Scientist: The target is an OmpA family protein from Rhodospirillales, possibly just one domain of it.

Target sequence: MRLSRRPFLALAGAGLLAACEQQTQPATGMLPPEASVVLRATFAFNSYRLPPGSDAELDALAQAMSSGPQLQLAQFDINGHTDVVGRLGYNMGLSMLRAGAVVDALVSRGVIATRLRPQGFGPLQLLDPANPRSGVNRRVEVVARYA

Starting antibody Fv, with heavy (HC) and light (LC) chains each numbered sequentially: VH: QVQLVQSGAEVKKPGSSVKVSCKASGYTFTSYYMHWVRQAPGQGLEWIGYIYPGDGYTEYNQKFKDKATITADESTNTAYMELSSLRSEDTAVYYCARTKRALDYWGQGTLVTVSS VL: DIQMTQSPSTLSASVGDRVTITCSASSSVNNVHWYQQKPGKAPKLLIYTVDNLQSGVPARFSGSGSGTEFTLTISSLQPDDFATYYCHQGSDDSWTFGQGTKVEVK

Predicted starting complex, target first:
Amino acid sequence: MRLSRRPFLALAGAGLLAACEQQTQPATGMLPPEASVVLRATFAFNSYRLPPGSDAELDALAQAMSSGPQLQLAQFDINGHTDVVGRLGYNMGLSMLRAGAVVDALVSRGVIATRLRPQGFGPLQLLDPANPRSGVNRRVEVVARYA
Amino acid sequence: QVQLVQSGAEVKKPGSSVKVSCKASGYTFTSYYMHWVRQAPGQGLEWIGYIYPGDGYTEYNQKFKDKATITADESTNTAYMELSSLRSEDTAVYYCARTKRALDYWGQGTLVTVSS
Amino acid sequence: DIQMTQSPSTLSASVGDRVTITCSASSSVNNVHWYQQKPGKAPKLLIYTVDNLQSGVPARFSGSGSGTEFTLTISSLQPDDFATYYCHQGSDDSWTFGQGTKVEVK
């Protein structure tokens, strides 16, 4: 069971980060569906340094994870990604390093480390499959899980 | 609906070459890596290499770098692996397999037998 | 290259048994996959990325592990589960398989 992989989140403490946000919630007391967000700042080619301008997104995300009504009980997959340029095995490692950089940034903002699972997908889950070399693919995706 | 159909079994003499085909259907061929894996009789699985058909980029297991050549033809949605300078120890079933997160779809295998 | 070593090489079991197969990596990996293979057939993906069940695979199969140690578990062995199982790492450029574990009728 999977949610849409393209939610957009509103900034400023709404619990999800994006310029445009769509969120589906069960109305009948069922468990909340998984939610995901793509950090808007993209990684430079061949780098796992957090992009300039990511602090605001990470601040809001960490606050939502720690005290937000929807996310404070969730666990999170922190999924790193690359474009297709270069060796596949190298990109698997680079994507793991990107996920790790986001984990470290969230932990430094007070998120409990055991709630965060870094994963590296290399170029195997492109955001924009029509443009496999595009920088939009060089990203980290945060996926909430409950239970 | 995803399907990988490989060419039929081959019997070859030592020193010759063989080209195995893997025709893909049911997905966008150029958007997924295609791997080749072999299995000698009674043995385990051994990775040979891959191609990204969208740009033709290949990588090989160092053991097979001078043995195998992997190509793709996006007009026919077909990946190929050519084995050169065949020896009896190249006798194996050769598989193509697509990667999404892992090798999620496999061809049926092509037996290549190398005998004097 | 990262070596993947499976244990045991052969396992005799009865229907209903809990079966555990382990896979040890020579260095840390994070993308470990499990495949089932029956004689004369291509391998079939069971578990991807340590613990994710592939669509259409029965819930009695599960995966776990981290670092260098990984496990495939069959909670209650069924007649259809007698086969050879392979672990596989996709964390570097070597794409290494374990040597396989044959699960056979006791």

Colleague: All the structures and binding effects we discuss are computed, not measured.

Scientist: What does LC W95I, in CDR-L3, do?

Colleague: It is predicted to be harmless. The tryptophan rests against L88 in a target helix, while the smaller isoleucine makes no lasting contact. That suggests the ring is dispensable. With no gain, the starting design remains the parent.

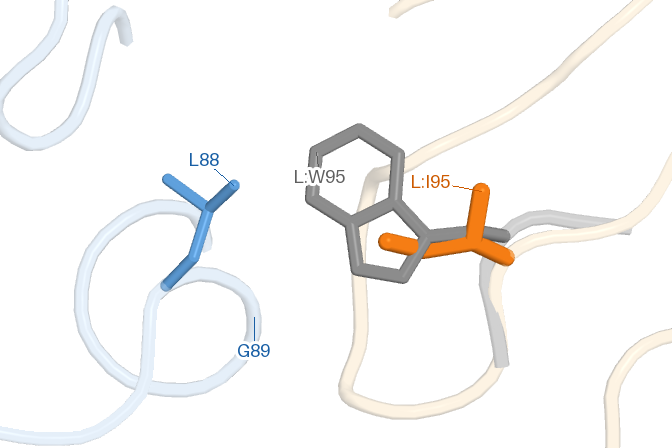
LC W95I beside target L88 and G89, with the old side chain in gray, the new one in orange and target residues in blue. Throughout, dashed lines are the polar contacts of just the one model drawn; the discussion ignores those that don't recur across predictions.

Scientist: And HC Y33F, in CDR-H1, together with LC W95I?

Colleague: The modelled interface deteriorates sharply. In the parent, HC Y33 lies against target L88, P123 and L124, but the mutant has no reliable binding pose. Since LC W95I alone is tolerated, Y33F is the likely cause. Phenylalanine lacks only the hydroxyl, so that group may matter, although the contacts don't show why.

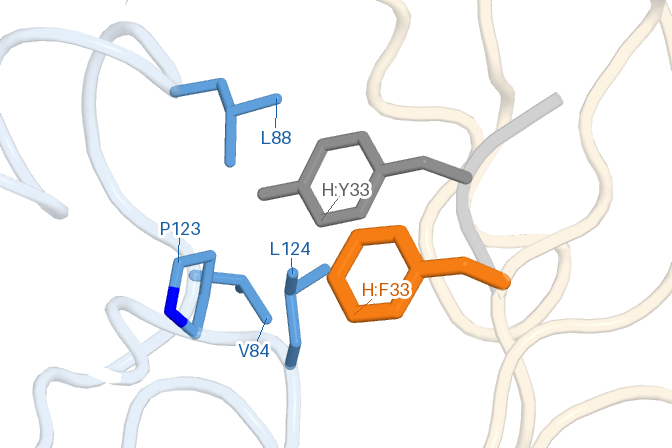
HC Y33F near target V84, L88, P123 and L124.

Scientist: How about HC T99Y in CDR-H3 with LC D92S in CDR-L3?

Colleague: This mutant is predicted to bind far more weakly, and its placement is uncertain. In the parent, HC T99 sits against target L124 and LC D92 only grazes target G89. A bulky tyrosine may not fit the threonine's space, but the lost negative charge could matter too.

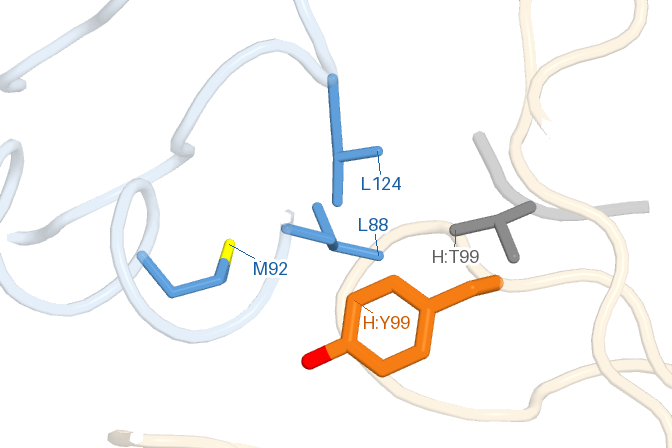
HC T99Y among target L88, M92 and L124.

Scientist: What happens with HC Y33S and, in CDR-L2, LC D51T?

Colleague: The pair is predicted to be very harmful, leaving no trustworthy pose. Serine removes the ring that covers target L88, P123 and L124, and threonine cannot reproduce the salt bridge from LC D51 to R117 on a target strand. Either loss could contribute. If the hydroxyl at HC 33 matters, it presumably needs the ring as well.

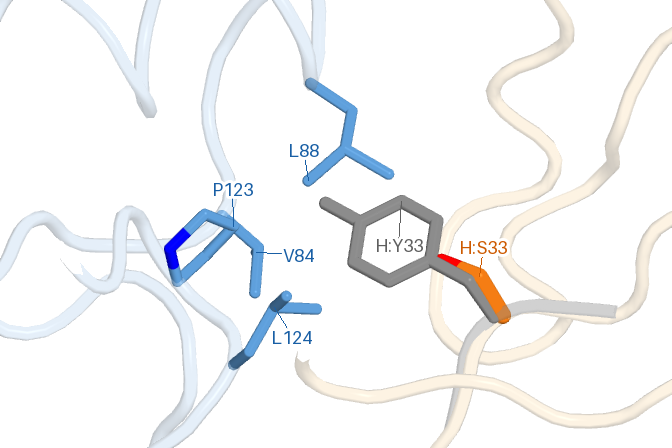
HC Y33S, overlaid on the parent's pose, with target V84, L88, P123 and L124.

Scientist: Take HC H35L, in CDR-H1, with LC D93F, in CDR-L3.

Colleague: Predicted binding is about unchanged, so the parent stays. HC H35 only brushes target L88, and leucine has no stable contact. LC D93 gives up its packing and salt bridge with target R87, plus a hydrogen bond to the G89 backbone. The phenylalanine instead lies against target G89 and Y90, while LC W95 gains contact with target L124. The new packing may offset the lost polar bonds.

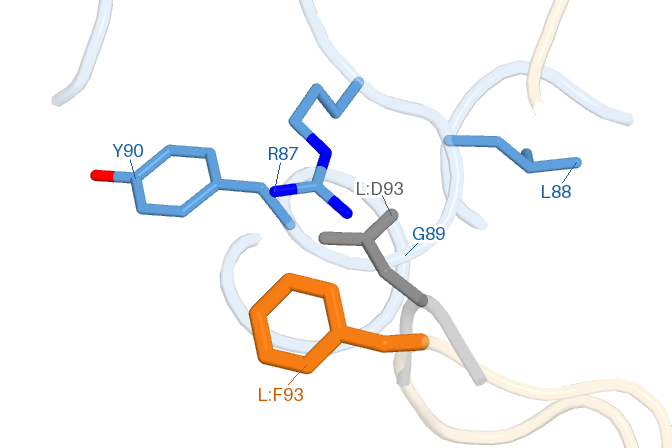
LC D93F beside target R87, L88, G89 and Y90.

Scientist: What about HC R101H, in CDR-H3, plus LC D92G?

Colleague: The modelled interface deteriorates. Histidine keeps the hydrogen bond to target Q125 but loses the long arginine's packing against F121 and Q125. LC G92 only skims target G89 and Y90, and neighbouring LC D93 loses its hold on G89. Shorter reach and a looser CDR-L3 are both plausible causes.

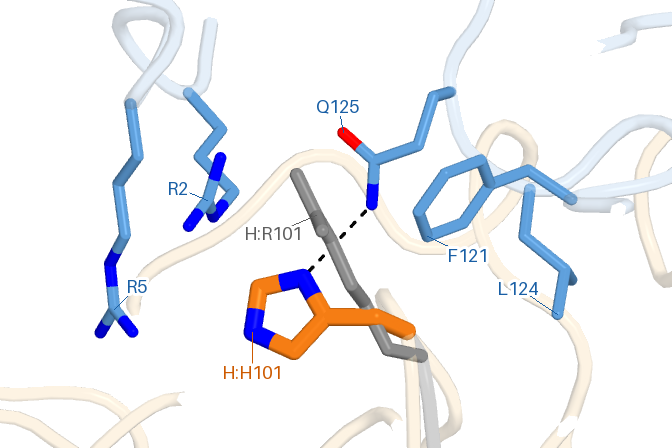
HC R101H with target R2, R5, F121, L124 and Q125.

Scientist: And HC Y52S alone, in CDR-H2?

Colleague: Predicted binding is much weaker, with no dependable pose. The parent's tyrosine covers V84 in a target loop, and serine is probably too small and polar to replace it. As this is a single substitution, the loss belongs to this position.

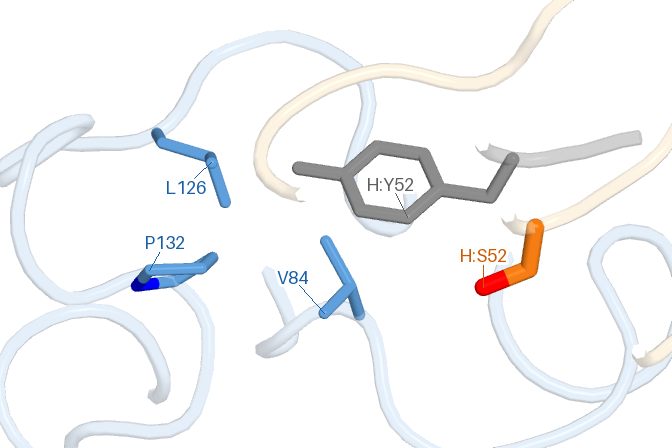
HC Y52S near target V84, L126 and P132.

Scientist: How do LC T49R, in CDR-L2, and LC D93A fare?

Colleague: Together they are predicted to be harmful. LC T49 lightly touches target Q119 and F121. Arginine settles against F121, but HC R101 stops packing against target Q125. Alanine at LC 93 loses the contacts with target R87 and G89 and, unlike phenylalanine, supplies nothing in exchange. That may explain the decline, though the arginine could share the blame.

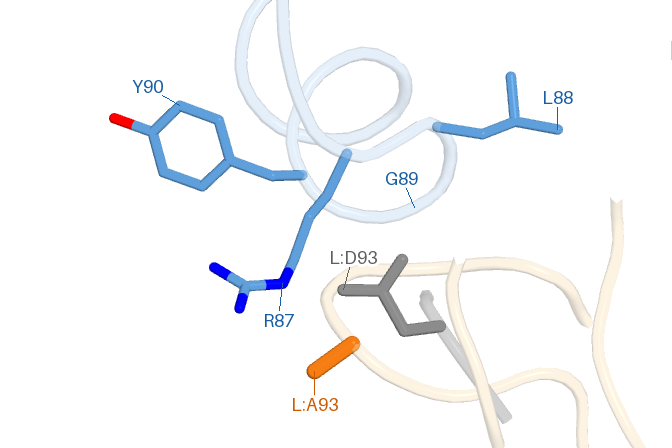
LC D93A beside target R87, L88, G89 and Y90.

Scientist: Suppose HC H35L is paired with LC S91V, in CDR-L3.

Colleague: That mutant is predicted to bind more weakly. HC H35 grazes target L88, and LC S91 grazes G89, M92 and G93 in the same helix. Neither replacement keeps a stable contact. H35L is tolerated alongside LC D93F, which casts some suspicion on the branched valine, but such faint contacts explain little.

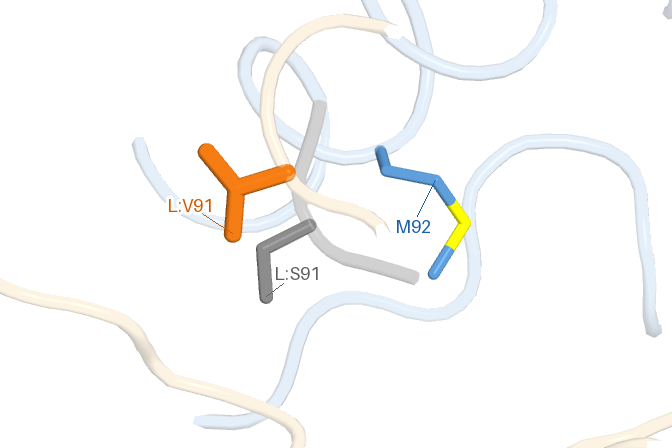
LC S91V near target M92.

Scientist: What does HC E59W, in CDR-H2, do?

Colleague: It is predicted to be helpful, and this mutant becomes the parent. Both glutamate and tryptophan lie against target R87, and LC W95 now also reaches target M92. A broad aromatic ring can pack well along an arginine, which may help in this setting, as may the added methionine contact.

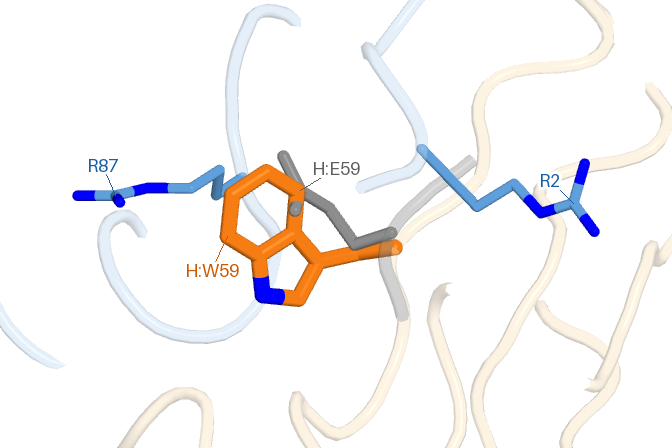
HC E59W with target R2 and R87.

Scientist: On that parent, what about LC D51S and LC Q54E, both in CDR-L2?

Colleague: The modelled interface improves, and both are carried forward. Serine trades the salt bridge with target R117 for a hydrogen bond. LC N52 gains hydrogen bonds to target R117 and Q119, and LC T49 now rests against Q119. The smaller side chain may let the loop settle onto this strand. LC 54 makes no lasting contact before or after, but its new charge could still contribute.

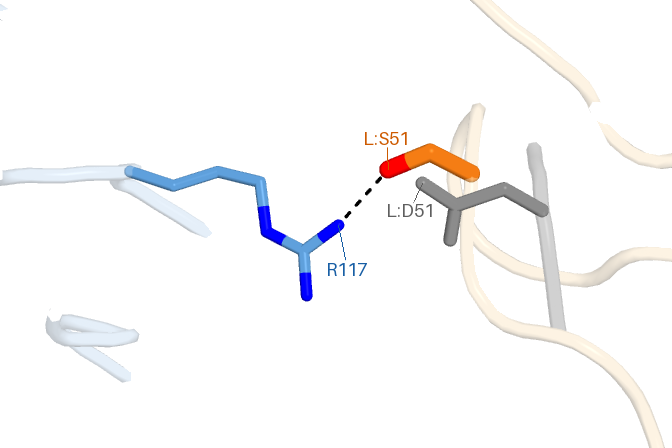
LC D51S beside target R117.

Scientist: And LC G90I with LC W95I, both in CDR-L3?

Colleague: Binding is predicted to be tighter, making this the new parent. LC G90 hardly reaches target M92, whereas isoleucine packs against L88. LC 95 loses its contacts with L88 and M92, so one hydrophobic side chain may be taking over from another. W95I alone is neutral in the starting design, which points to G90I or the combination.

Other contacts shift too. LC D92 replaces LC D93 as a salt-bridge partner for target R87 and adds a hydrogen bond from its backbone. Framework residue LC Y48 meets target F121, while LC N31 loses its hydrogen bond to the target G120 backbone.

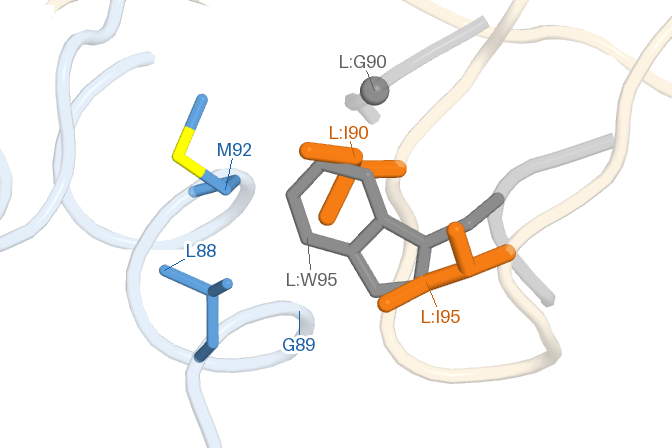
LC G90I and LC W95I with target L88, G89 and M92.

Scientist: How about HC Y33L together with HC Y50N, in CDR-H2?

Colleague: The modelled interface deteriorates severely, and no convincing pose emerges. Both of the parent's tyrosines press against target L88. HC Y33 also covers P123 and L124, and HC Y50 hydrogen-bonds to the L88 backbone. Leucine and asparagine probably cannot match that surface and reach, though their effects cannot be separated.

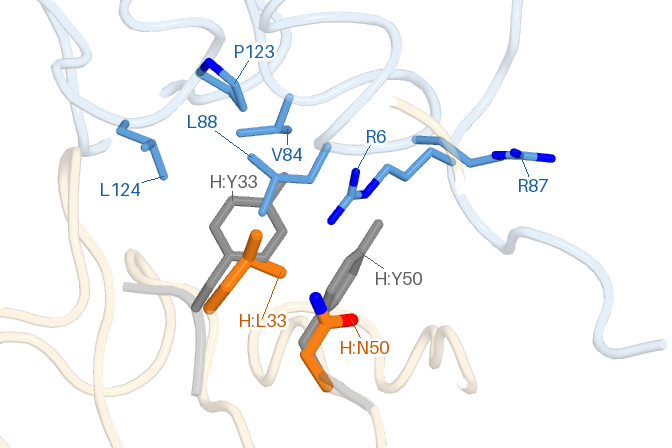
HC Y33L and HC Y50N, overlaid on the parent's pose, with target R6, V84, R87, L88, P123 and L124.

Scientist: What happens with HC S31V, in CDR-H1, and HC W59E?

Colleague: The pair is predicted to be helpful and is kept. Serine only brushes P129 in a target loop, while valine packs against it, a good nonpolar match for proline. The restored glutamate still lies along target R87 and now forms a salt bridge that it lacks in the starting design. The best residue at HC 59 may depend on how CDR-L3 engages R87, but the valine could also account for the gain.

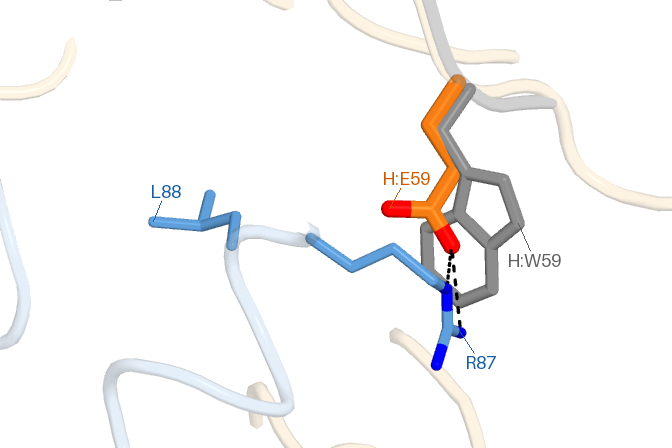
HC W59E beside target R87 and L88.

Scientist: Which design is best overall?

Colleague: That last mutant, which is predicted to bind far more tightly than the start and has a confidently modelled interface. It carries HC S31V and LC D51S, Q54E, G90I and W95I, with HC 59 back to glutamate.

Final sequence: VH: QVQLVQSGAEVKKPGSSVKVSCKASGYTFTVYYMHWVRQAPGQGLEWIGYIYPGDGYTEYNQKFKDKATITADESTNTAYMELSSLRSEDTAVYYCARTKRALDYWGQGTLVTVSS VL: DIQMTQSPSTLSASVGDRVTITCSASSSVNNVHWYQQKPGKAPKLLIYTVSNLESGVPARFSGSGSGTEFTLTISSLQPDDFATYYCHQISDDSITFGQGTKVEVK

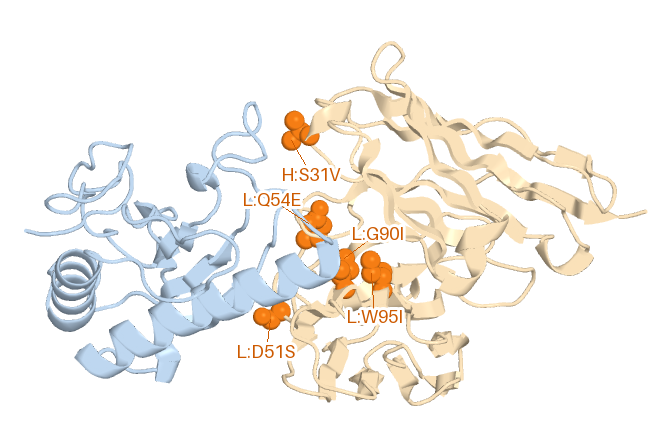
The whole final complex, with the target in pale blue, the binder in pale orange and side chains that differ from the start as orange spheres.

Scientist: So what does this target want from a binder?

Colleague: The predictions favor aromatic and hydrophobic cover for target V84, L88, M92, P123 and L124. Tyrosines at HC 33, 50 and 52 supply it, along with a compact threonine at HC 99 and isoleucine at LC 90. At the edges, the best design has valine at HC 31 for target P129 and a long arginine at HC 101 for F121. The two target arginines are met differently: R87 by the acids HC E59 and LC D92, and R117, with nearby Q119, by neutral hydrogen-bonding partners in CDR-L2, LC S51 and N52.

Above all, the predictions argue against shrinking HC Y52 or replacing HC Y33, even with phenylalanine. With less certainty, because the substitutions come in pairs, they also disfavor replacing HC Y50, enlarging HC T99, shortening HC R101, removing the acid at LC 92, and introducing LC R49, V91 or A93.